User: A phenylalanine on a strand sits between two helices of my minibinder. It belongs to the target, a PepSY domain-containing protein from Ferroplasmaceae.

Target: MDIQNLKDVKNVCLQNIKDIYGENIQEFTINSIVNNGNTWDVSTEFNFEGYHYTVYISLNSDGEIIKFNQVGKTKIG

Starting binder: SKEMYENNADVMEAAARAVSKLSKDAEKLAKEGAAVFEADLSDGEAAKEIKKLLKKAQKMKKAEKNKKVKMELAVMISVFQNFIEYVEANN

Modelled complex:
């Protein structure tokens, strides 16, 4: 997908997260989006199957993942 | 840190599940990565094994035609590269 705006970044990140973890992603939140020229650096949080995740993603201009870093997973409750 | 190893293994297991019906080779690679992070190796020992897996992942990704499998291999490559950078910065 060609990235043209911030809504595209959010949609691509959410779809990638669903493709990696599973469809039932809850409370998906983008904490920051930074355009570094040829990359979009994104900080995300979401809930999945009883855990809260923090994941950093970098996308190229074509919406492909070039960095993926899960930095947190904590049990809800 | 121990949390980094756990997060890395978790991502490898997620990737393995994601490709399990698409590519047995990619699934095997992801499971091998998880096993390295779970084996209680020293940073140096783990990095040595992860470097071997990184080379394999890069070769597989270059040859891979399935878009989803290719994306999961990119995720694995990123995890392996981030880990190697961590080890080299702390040694």
């Amino acid at each position: 997908m060609d990235i043209q705006n911030l809504k595209d970044v959010k949609n691509v990140c959410l779809q990638n997260i669903k493709d990696i973890y599973g469809e039932n992603i809850q409370e998906f939140t983008i904490n920051s989006i930074v355009n570094n020229g040829n990359t979009w650096d994104v900080s995300t949080e979401f809930n999945f199957e009883g855990y809260h995740y923090t994941v950093y993603i970098s996308l190229n201009s074509d919406g492909e993942i070039i960095k993926f870093n899960q930095v947190g997973k904590t049990k809800i409750g | 840190s121990k949390e980094m190893y756990e997060n890395n293994a978790d991502v490898m297991e997620a990737a393995a599940r994601a490709v399990s019906k698409l590519s047995k080779d990619a699934e095997k690679l992801a499971k091998e990565g998880a096993a390295v992070f779970e084996a209680d190796l020293s940073d140096g020992e783990a990095a040595k094994e992860i470097k071997k897996l990184l080379k394999k992942a890069q070769k597989m990704k270059k040859a891979e035609k399935n878009k989803k499998v290719k994306m999961e291999l990119a995720v694995m490559i990123s995890v392996f590269q981030n880990f190697i950078e961590y080890v080299e910065a702390n040694n």

How do they meet?

Expert: That phenylalanine is F68. Binder helix 1 lies against target Y21, F68, Q70, V71 and K73, while helix 4 covers target I20, I65, K67 and F68. All structures and effects here are computed predictions, not measurements. Each design is compared with the baseline, the best one so far.

User: Should I prioritize M71→E when choosing binders to make?

Expert: No, predicted binding falls sharply. Binder M71, on helix 4, rests against target I20 and I65. Glutamate loses both contacts and sits near target D19, probably adding charge repulsion to the loss of hydrophobic packing.

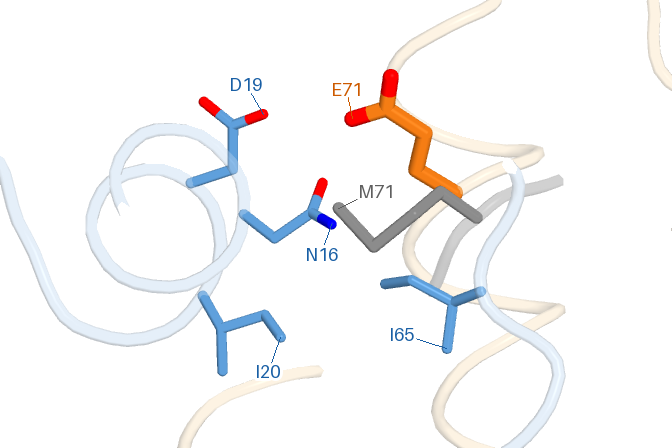
M71→E, with the old side chain gray, the new one orange, and target N16, D19, I20 and I65 blue. Only one of the repeated predictions is pictured each time, with dashes for its possible hydrogen bonds; the text counts only contacts that most of the models share.

User: Is Y5→R a help, a hindrance, or neither?

Expert: A predicted help, and this design becomes the baseline. Neither side chain at this helix 1 position holds a lasting target contact, and binder N7 loses its hydrogen bond to the target's V71 backbone. The contacts don't explain the gain.

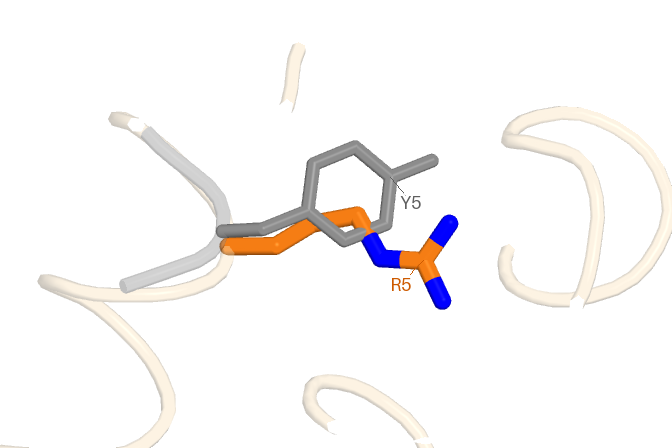
Y5→R, with no target residue near enough to draw.

User: How does M71→H change binding?

Expert: It erodes predicted binding. Histidine keeps contact with target I20 and hydrogen-bonds to target N16, but both it and binder V75 lose target I65. The new polar bond apparently cannot replace methionine's hydrophobic reach.

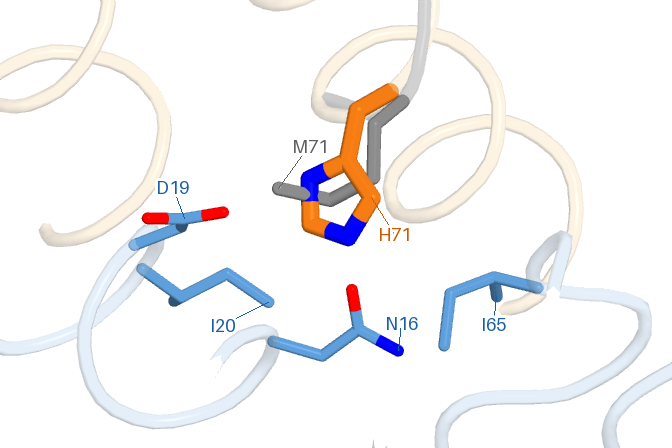
M71→H beside target N16, D19, I20 and I65.

User: Should I expect E3→K to boost binding?

Expert: No, expect little change. Binder E3, on helix 1, only grazes target V71, and lysine finds no steady partner. Binder N7 regains its bond to the V71 backbone, without evident benefit.

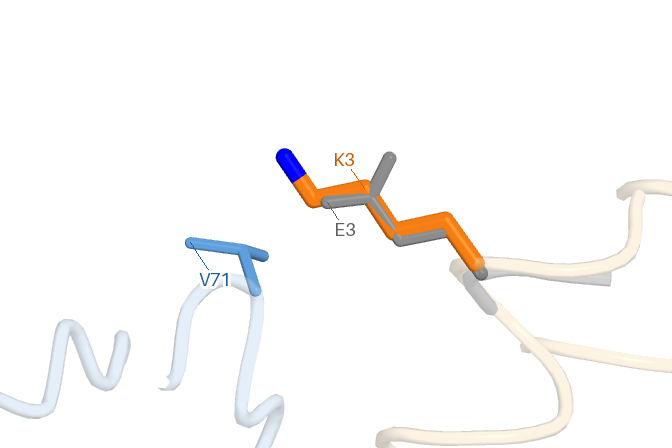
E3→K near target V71.

User: Does D10→E deserve priority?

Expert: No, modelled binding drops steeply. Binder D10, on helix 1, hydrogen-bonds to target Q70 and forms a salt bridge with target K73. Glutamate keeps the bridge and touches Q70, but loses the hydrogen bond. Its extra carbon likely misplaces the carboxylate, so charge alone seems insufficient.

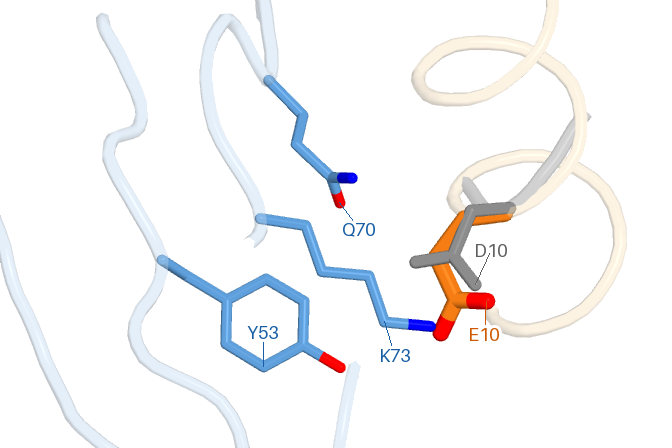
D10→E with target Y53, Q70 and K73.

User: What is your verdict on D10→A?

Expert: A major hindrance, by prediction. Alanine merely brushes target Q70, giving up both the hydrogen bond and the salt bridge. As with glutamate, binder N7 recovers its bond to the target's V71 backbone, which doesn't compensate.

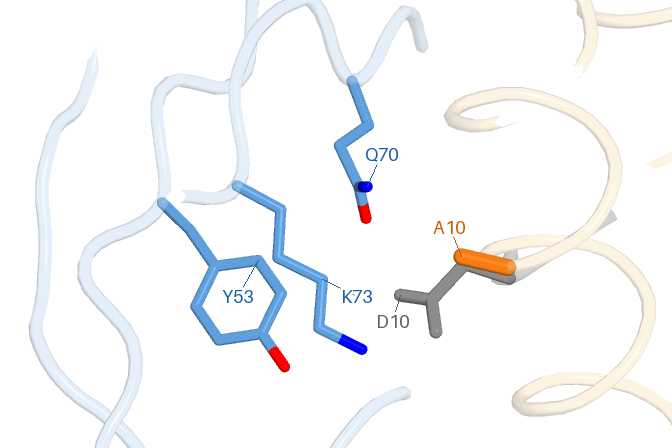
D10→A with target Y53, Q70 and K73.

User: Briefly, what does V11→A do to binding?

Expert: It leaves predicted binding about as is. Binder V11, on helix 1, nestles against target F68 and Q70, which alanine hardly reaches. Binder N82 gains a hydrogen bond to the F68 backbone, perhaps offsetting the lost packing.

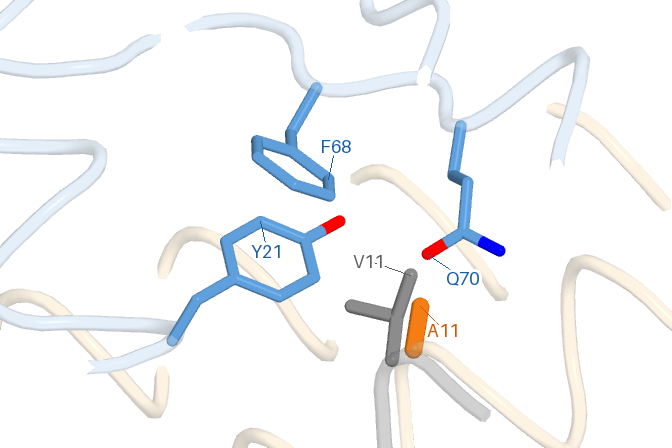
V11→A near target Y21, F68 and Q70.

User: Is a boost likely from N7→W?

Expert: No, expect a large decline. Binder N7, on helix 1, hydrogen-bonds to target Q70 and lies against Q70 and V71. With tryptophan, the binder has no reliable predicted placement. The ring may be too bulky, though there are no dependable contacts to confirm that.

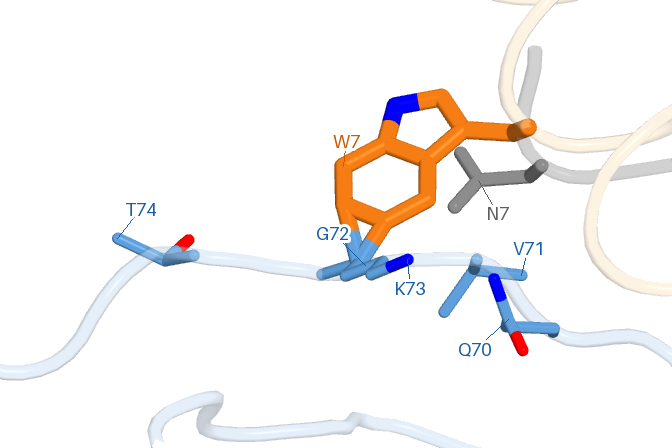
N7→W alongside target Q70 through T74.

User: Should I put E72→L high on my list?

Expert: Yes, predicted binding rises, and the mutation joins Y5→R in the baseline. Both side chains at this helix 4 position touch target I20, and binder A18 now meets I20 too. Leucine plausibly suits that hydrophobic neighbor better, and removing a negative charge near target D19 may also help.

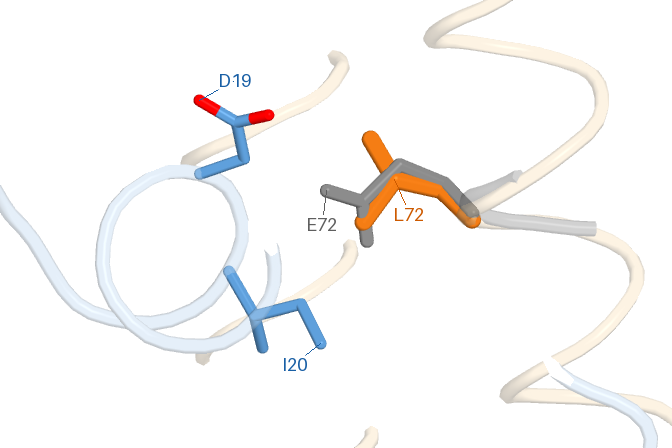
E72→L beside target D19 and I20.

User: Does V11→W help, hinder, or neither?

Expert: It greatly hinders modelled binding. Valine fits against target F68 and Q70, whereas tryptophan yields no trustworthy arrangement of the complex. Since alanine is tolerated, limited room is the likely problem.

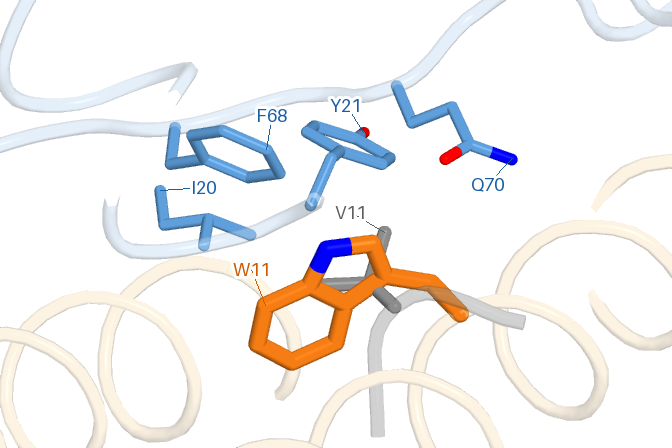
V11→W with target I20, Y21, F68 and Q70.

User: How does E3→V affect binding?

Expert: Predicted binding stays about level. Glutamate's faint touch on target V71 gives way to no stable contact. As with lysine, this suggests the position contributes little.

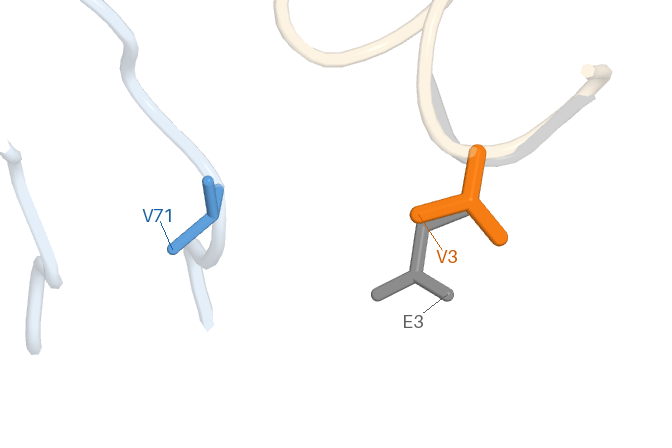
E3→V near target V71.

User: Should I expect a gain from D10→L?

Expert: No, expect a decline. Leucine only skims target Q70 and K73, and it can form neither aspartate's hydrogen bond nor its salt bridge. Like glutamate and alanine, it loses the bond to Q70, a plausible common cause.

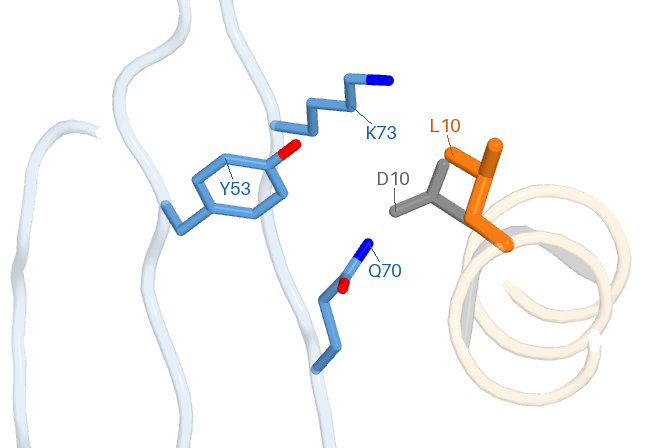
D10→L with target Y53, Q70 and K73.

User: Is N82→H worth prioritizing?

Expert: Not particularly, as computed binding is about unchanged. Asparagine and histidine alike make only glancing contact with target N69 from helix 4. Binder S78 loses its packing against target F68, at no clear cost.

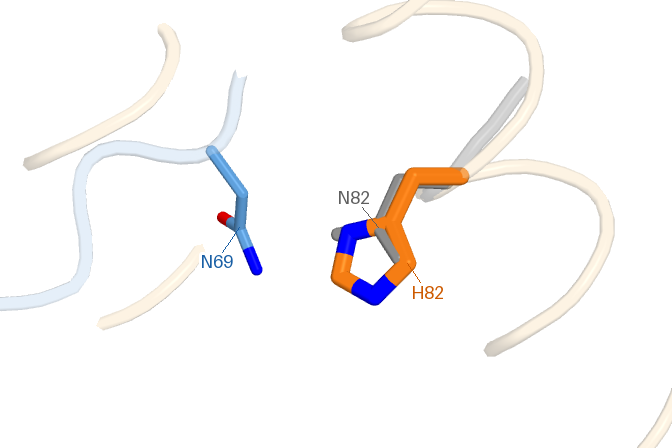
N82→H near target N69.

User: How would you judge A18→N: help or hindrance?

Expert: Neither, in the prediction. Binder A18, on helix 1, leans on target I20, while asparagine hydrogen-bonds to the backbone of target I20 and Y21. Binder M71 also reaches target D19, and binder N82 bonds to the target's F68 backbone. The cost of taking polar groups out of water may cancel these additions.

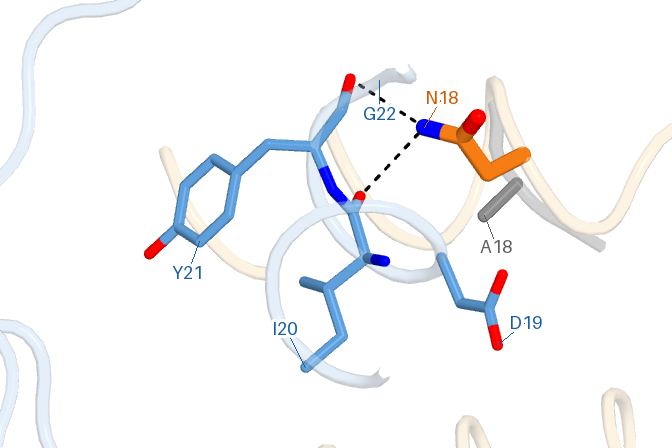
A18→N beside target D19, I20, Y21 and G22.

User: What does E27→H change?

Expert: It leaves expected binding much the same. Neither side chain at this helix 2 position engages the target consistently.

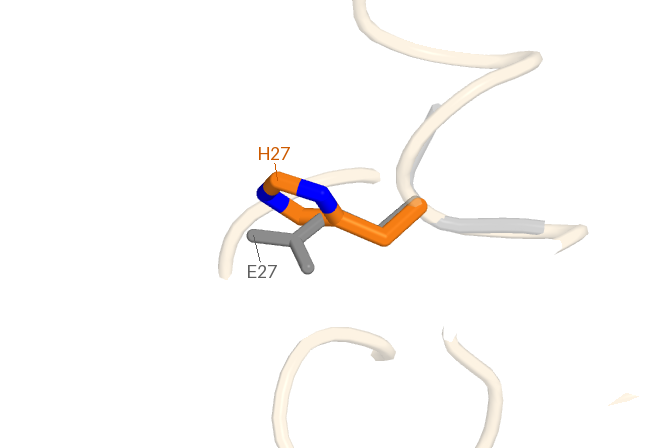
E27→H, with no target residue within drawing range.

User: Can I expect N7→T to strengthen binding?

Expert: No, expect it to weaken. Threonine still touches target Q70 but loses the hydrogen bond to it and the contact with target V71, probably because it is shorter. Elsewhere, binder M71 picks up target D19, while binder V75 loses target I65.

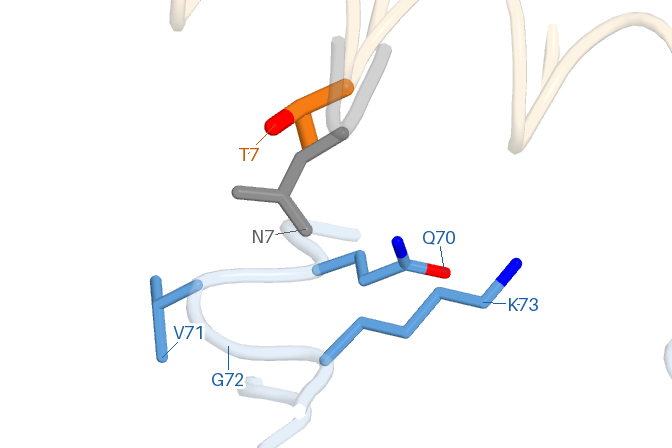
N7→T alongside target Q70, V71, G72 and K73.

User: Should A15→L get priority?

Expert: There is no particular reason, since predicted binding holds about steady. Binder A15, on helix 1, has no regular target contact, whereas leucine reaches target I20. Binder K68 gains a salt bridge with target D19, which binder M71 also touches, but binder S78 loses its packing against target F68. The added contacts bring no net advantage.

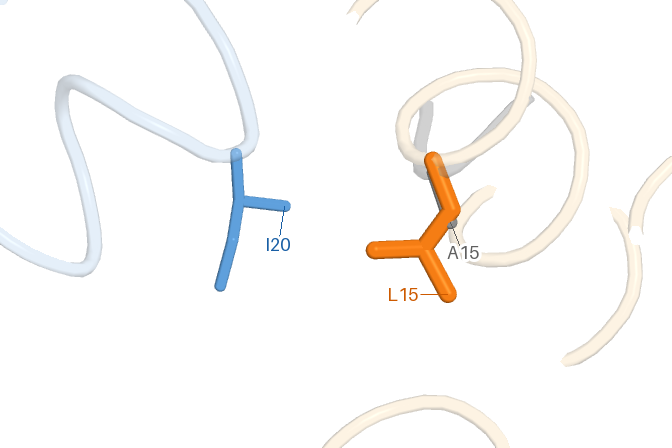
A15→L beside target I20.

User: Which design comes out best overall?

Expert: The one carrying Y5→R + E72→L. It has a confidently modelled interface and is predicted to bind far better than the start.

Its sequence: SKEMRENNADVMEAAARAVSKLSKDAEKLAKEGAAVFEADLSDGEAAKEIKKLLKKAQKMKKAEKNKKVKMLLAVMISVFQNFIEYVEANN

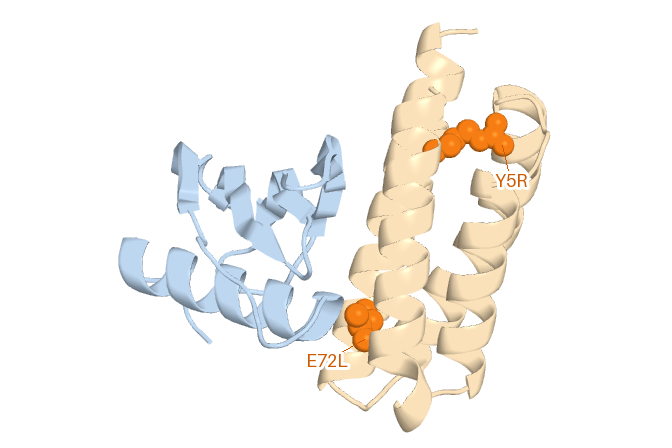
The whole complex, with the target pale blue, the binder pale orange, and Y5→R + E72→L as orange spheres.

User: What does this target want from a binder?

Expert: The predictions favor precisely sized polar side chains on helix 1: binder N7 and D10 to hydrogen-bond with target Q70, with D10 also pairing with target K73. Binder position 11 suits a small residue, valine or alanine, beside target F68. Arginine is favored over tyrosine at binder position 5, for unclear reasons.

On helix 4, they favor hydrophobic side chains, with binder M71 and L72 against target I20 and M71 also reaching target I65. Binder V75 covers the same patch and binder S78 bonds to the target's F68 backbone, though neither is varied here.

They argue against tryptophan at binder positions 7 and 11, threonine at 7, glutamate or histidine at 71, and replacing D10, even with another acid.